A tryptophan sits in a loop of acyl-CoA-binding protein, offering a broad aromatic ring for a partner to pack against. An alanine and two valines follow closely along the chain, and nearby helices add a mix of leucines and polar side chains. This is the surface that our 93-residue helical minibinder faces.

Target sequence: MTTFEEAAQKVKEFTKKPSNDELLSLYGLYKQGTDGDCNISEPWAVQVEAKAKYNAWNALKGTSKEDAKAKYVALYEQLATKYA

Starting binder: SNYLRRLEKEIERIGELFVKVYMDYGVSEKEAREKVERMVIGSEEEFYEIAAELIRIGKKLGVEDEIVKGVKRFKELKEIAHANLSSMLMSDD

Folding the sequences together gives this model.
Amino acid sequence: MTTFEEAAQKVKEFTKKPSNDELLSLYGLYKQGTDGDCNISEPWAVQVEAKAKYNAWNALKGTSKEDAKAKYVALYEQLATKYA
Amino acid sequence: SNYLRRLEKEIERIGELFVKVYMDYGVSEKEAREKVERMVIGSEEEFYEIAAELIRIGKKLGVEDEIVKGVKRFKELKEIAHANLSSMLMSDD
């Protein structure tokens, strides 16, 4: 029942911090759902945050925006049981 | 934030220093960049192996003190960047 937009807002309101991997999964699905396939250049890996974000988004290449949004909501609902 | 952007710029600056040291010693730019990447994404063992190599090269090139300081700062900064990754991810999409 939660929309993609509602889930994205509620992730920002978690009372406990998810793991780096969980946050990166949310990030990748968000970018795939909003922007589609990764369209930026691979950063030099000394840029820790930029590289992690790139990998998480680029791994979803080929996933439709609709499917990525659905997967985002499903992941949000799973994480909300642990972190809301 | 301005703090996290400065951290990113500083780690990149030191990384470029290490690339320059390798290239001055005759290592290709491609290989130098791959080695410096391994210092960040590789194991602790890989970090110290590459750091030792850089220090040996720095000694031969007359820049050992600069490289030793750079290695200490690089390790500190990469650890801070990894520790702050979740905070950065929570602040933006």

Every structure and binding effect described here is predicted by computer, with nothing measured at the bench.

In the starting model, binder helices 1 and 2 surround that tryptophan, target W44, while helix 4 runs past target V46 and V48 toward N20 and L23. Each step makes one swap in the working design, the best binder so far, and is judged against it.

## Step 1: V36D

With V36D, the modelled interaction gets weaker. Binder V36, on helix 2, rests against target W44, and the aspartate variant has no reliable predicted placement. A likely reason is that a carboxylate must give up water to sit beside the ring and gets little in return. Valine stays.

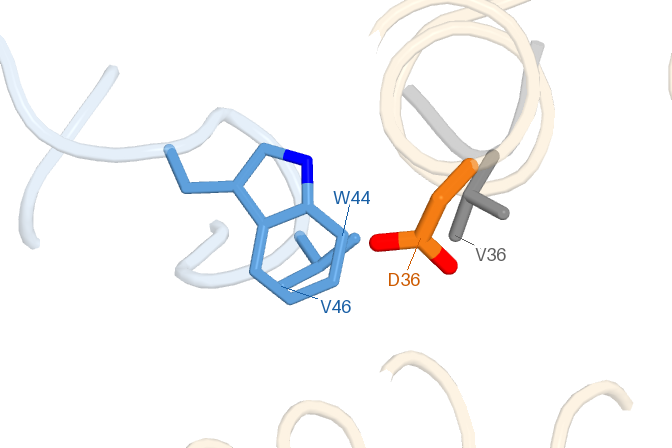
V36D laid onto the earlier design's pose, with the old side chain gray, the new one orange, and target W44 and V46 blue. The close-ups each come from a single predicted structure, whose polar contacts are dashed; the text follows the consensus of the predictions, so the two can differ.

## Step 2: E16G

E16G makes little difference to the calculation. The binder's glutamate on helix 1 lies against target W44, whereas glycine hardly reaches it. This particular contact with the ring appears dispensable, but removing it brings no gain, so E16 remains.

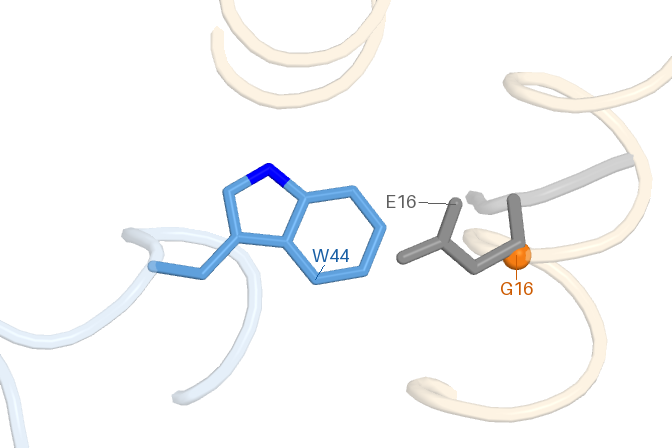
E16G beside target W44.

## Step 3: E8Q

E8Q outperforms the working design in silico. Binder E8 holds a negative charge close to another, target E49. Glutamine is similar in size but neutral, and its amide can donate hydrogen bonds. It bonds to the target backbone at V46 and V48 and leans on Q47. Elsewhere, binder E12 gains packing with target Q47, and binder M90 with target K17. Relief of repulsion and the new contacts may both help. Q8 is carried forward.

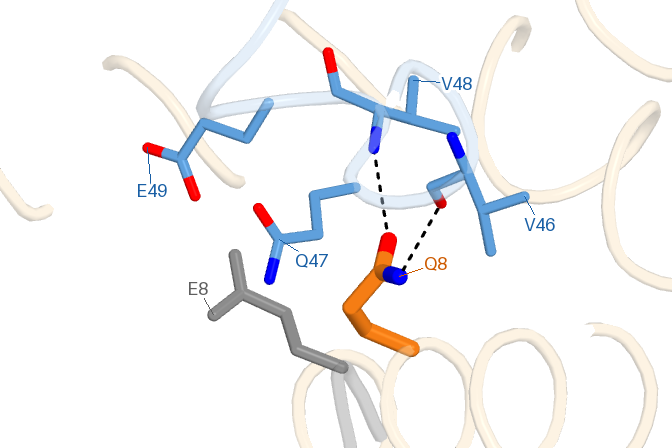
E8Q with target V46, Q47, V48 and E49.

## Step 4: V36N

The calculation strongly disfavors V36N. Where valine nestles against target W44, asparagine leaves the model unable to settle on a bound arrangement. Since asparagine is neutral, charge alone cannot explain both results at this position. The ring seems to need a nonpolar neighbor here, and V36 is kept.

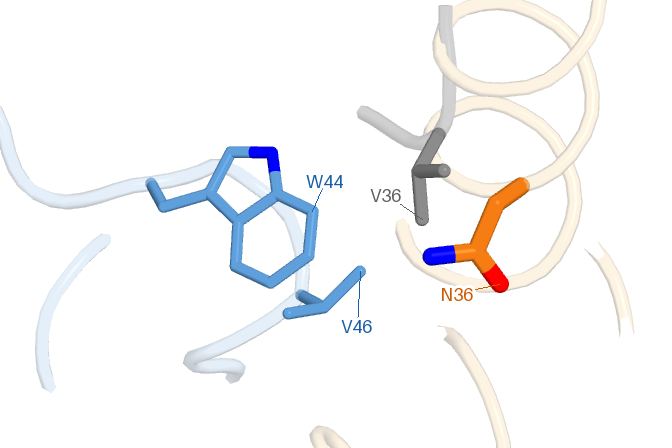
V36N near target W44 and V46.

## Step 5: E12M

E12M leaves the modelled interaction about as strong as before. Methionine keeps the glutamate's contact with target Q47 and adds one with W44, but binder Q8 loses its backbone hydrogen bonds and its packing on target Q47. Gains and losses may cancel, and the swap is not adopted.

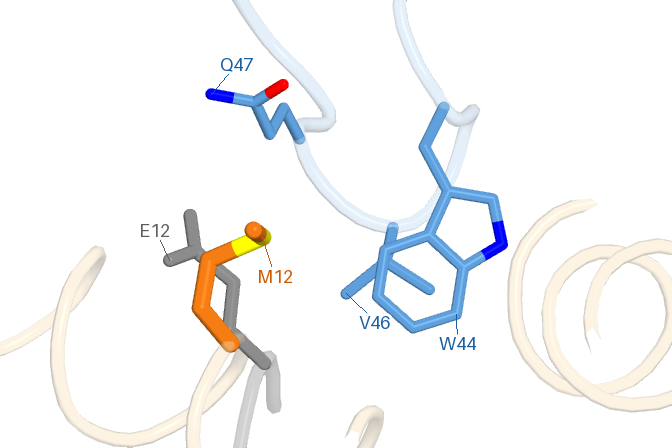
E12M alongside target W44, V46 and Q47.

## Step 6: M88I

In silico, M88I runs level with the working design. Both side chains reach from binder helix 4 to lie against target E49. Trading a flexible hydrophobe for a branched one preserves that contact without adding another, so methionine stays.

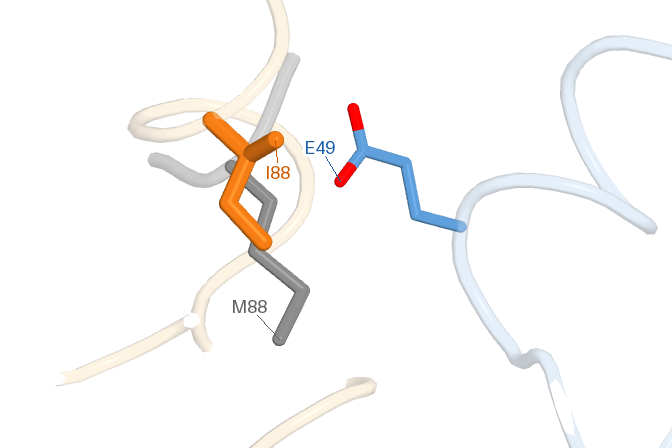
M88I next to target E49.

## Step 7: L85R

L85R is neither favored nor disfavored by the calculation. Leucine touches target N20, E49 and A52, while arginine touches N20, L24 and A52 and forms a salt bridge with D21. Its helix 4 neighbors gain contacts too, but binder S87 and M90 both let go of target K17. An attractive salt bridge can come with costs elsewhere, and L85 is retained.

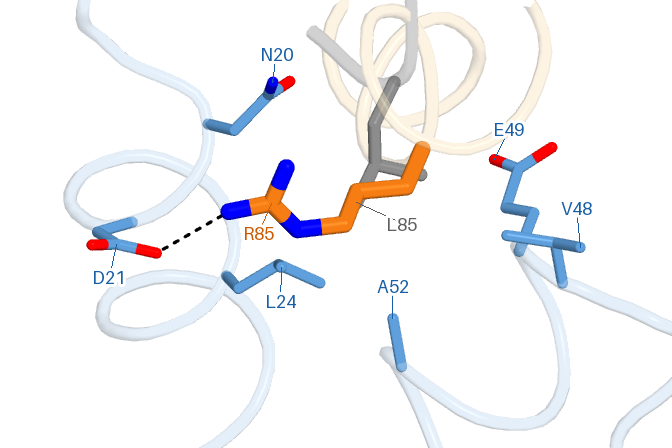
L85R among target N20, D21, L24, E49 and A52.

## Step 8: E37R

E37R makes the modelled interaction much weaker. Binder E37, on helix 2, fits against target W44 and A45 and hydrogen-bonds to the A45 backbone. With arginine, no trustworthy complex emerges. Its longer, positive side chain cannot accept a hydrogen bond as glutamate does, which probably spoils the fit. Glutamate stays.

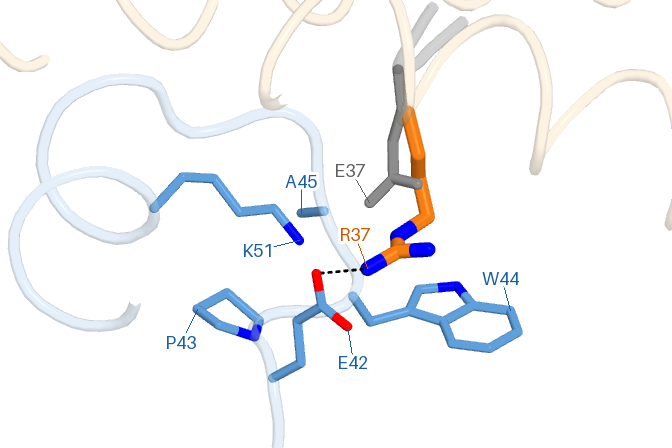
E37R with target E42, P43, W44, A45 and K51.

## Step 9: G15P

G15P underperforms by a wide margin in silico. Binder G15 only grazes target W44, yet the proline variant cannot be placed with confidence. So slight a contact explains little. More plausibly, proline, which lacks a backbone NH, distorts helix 1 or crowds the target loop. The working design keeps its glycine.

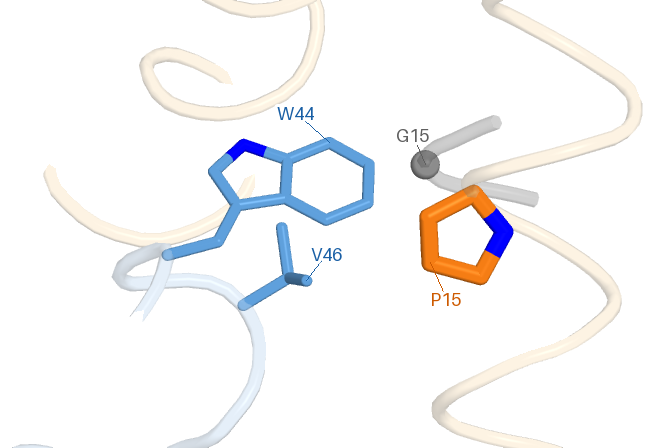
G15P near target W44 and V46.

## Step 10: F74M

F74M is heavily disfavored by the calculation. Binder F74, on helix 4, presses against target V46, and with methionine the binding geometry becomes uncertain. Both residues are hydrophobic, so the ring's shape and rigidity may be what counts, either at the interface or in supporting the binder's fold. F74 remains.

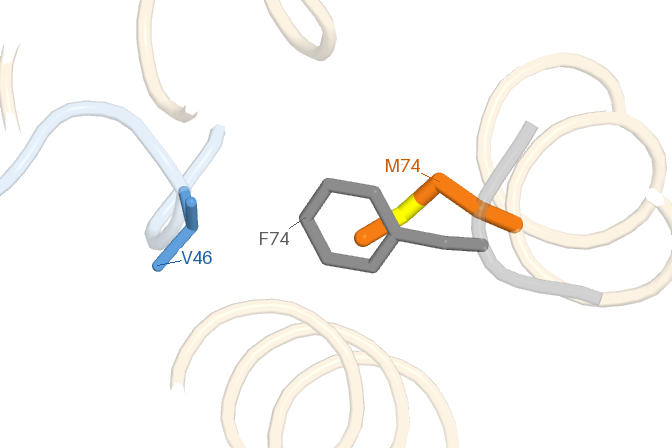
F74M facing target V46.

## Step 11: M88K

After M88K, the modelled interaction is essentially unchanged. Methionine lies along target E49, while lysine scarcely meets it despite the opposite charge. A flexible lysine may be just as comfortable in water, and the swap is set aside.

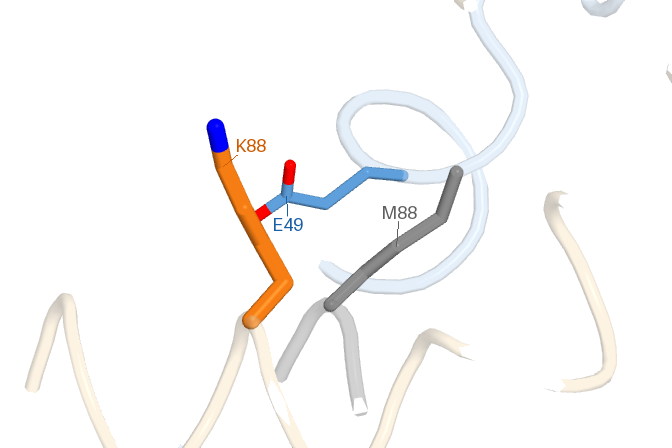
M88K beside target E49.

## Step 12: E37D

E37D underperforms the working design in silico. Aspartate keeps the packing and backbone hydrogen bond with target A45, but hydrogen-bonds to W44 instead of packing against it. Binder V40 also replaces I41 in contact with target A45. With charge conserved, glutamate's extra methylene seems to matter for reach and packing, so E37 stays.

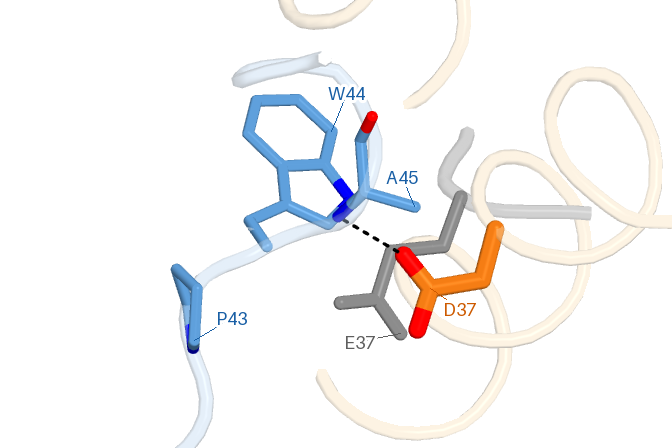
E37D with target P43, W44 and A45.

## Step 13: A81W

A81W weakens the modelled interaction. The alanine on binder helix 4 meets target V48. Tryptophan covers both V48 and E49, but binder I41 loses touch with target A45. The bulky ring may shift the partners enough to loosen the fit elsewhere, and it is not kept.

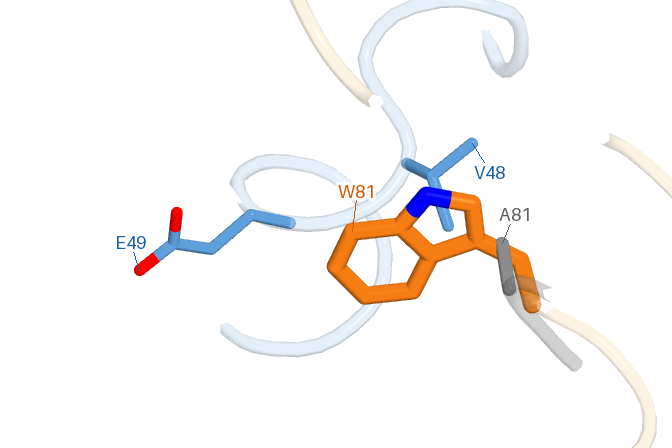
A81W near target V48 and E49, with the old binder laid onto the new pose.

## Step 14: L85V

L85V comes out about even in the calculation. Valine still reaches target N20 and E49, though no longer A52. Binder H82, S86 and L89 gain contacts with target N20, L23 and Y27 respectively, while binder M90 loses target K17. Helix 4 appears to adjust without net benefit, so leucine stays.

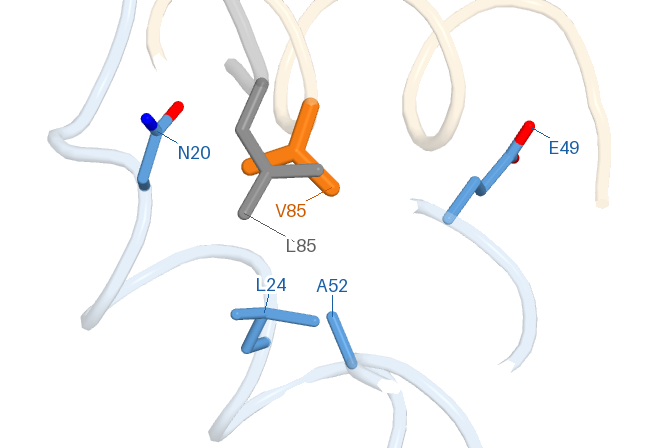
L85V among target N20, L24, E49 and A52.

## Step 15: E16L

E16L roughly matches the working design in silico. Leucine rests on target W44 as glutamate does. Meanwhile, binder Q8 and E12 lose their packing with target Q47, and Q8 loses its bond to the target V48 backbone. Extra hydrophobicity offers no evident advantage here, and E16 is retained.

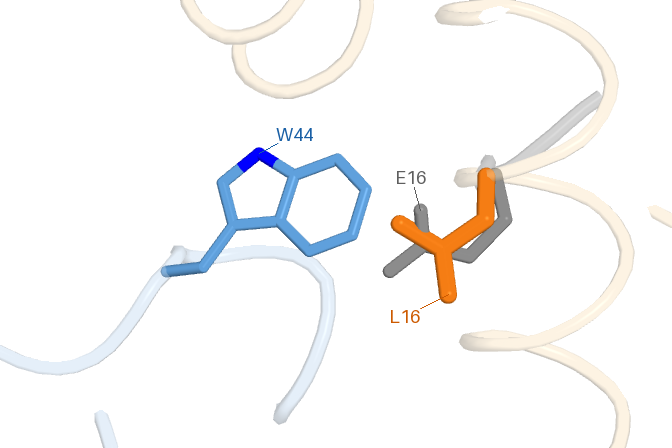
E16L beside target W44.

## Step 16: I11L

With I11L, the modelled interaction gets stronger. Isoleucine on binder helix 1 only brushes target V46, whereas leucine settles against it. The two have the same atoms, but leucine branches farther from the backbone, which apparently puts its methyl groups within better reach of the valine. L11 joins Q8 in the working design.

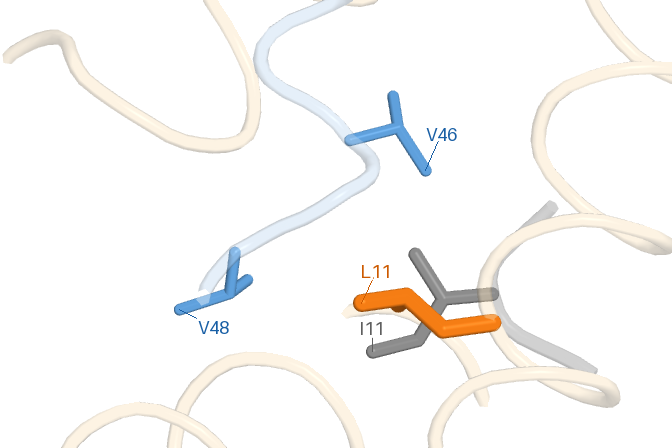
I11L with target V46 and V48.

## Step 17: A81I

The calculation favors A81I. Both alanine and isoleucine contact target V48, so no new partner explains the gain. Isoleucine probably covers more of the valine's nonpolar surface while avoiding the bulk of tryptophan. I81 is carried forward.

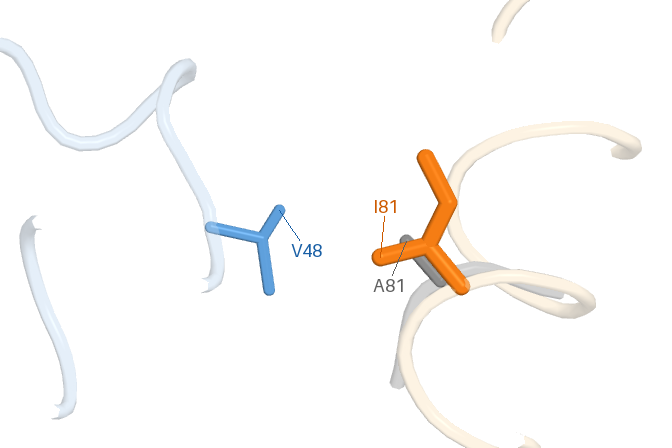
A81I facing target V48.

## Step 18: L85Q

L85Q is disfavored by the calculation. Leucine sits against target N20 and E49, while glutamine only skims these and nearby V48 and A52. Binder H82 also loses its packing with target V48, and binder M90 with target K17. Since arginine is tolerated here, lost packing is a likelier cause than polarity alone. L85 stays.

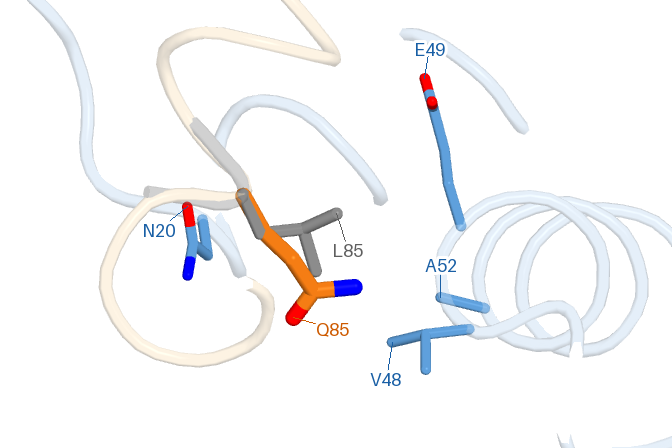
L85Q near target N20, V48, E49 and A52.

## What this target wants

The best design overall is E8Q+I11L+A81I. It far outperforms the start in silico, and its interface is predicted with confidence.

Final binder: SNYLRRLQKELERIGELFVKVYMDYGVSEKEAREKVERMVIGSEEEFYEIAAELIRIGKKLGVEDEIVKGVKRFKELKEIIHANLSSMLMSDD

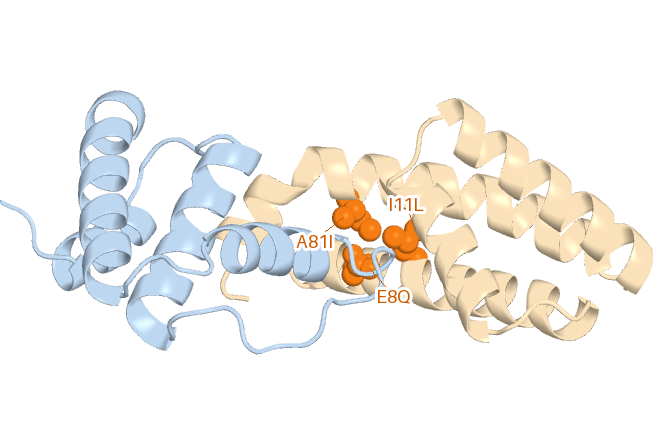
The final complex, with the target pale blue, the binder pale orange, and the side chains of E8Q+I11L+A81I as orange spheres.

The predictions favor a binder that closely fits the target's stretch from W44 to V48. Around target W44 and A45, that means a nonpolar valine at binder position 36 and a full-length glutamate at 37. Target V46 is best served by leucine at 11 and phenylalanine at 74, and target V48 by a medium-sized hydrophobe such as isoleucine at 81. At binder position 8, a neutral amide can bond to the target backbone without repelling target E49.

Binder positions 12, 16 and 88 tolerate the swaps tried, and 85 accepts different side chains so long as they keep packing. The calculations argue against polar residues at 36, negative charge at 8, a shorter or positive side chain at 37, proline at 15, methionine in place of the ring at 74, and the bulk of tryptophan at 81.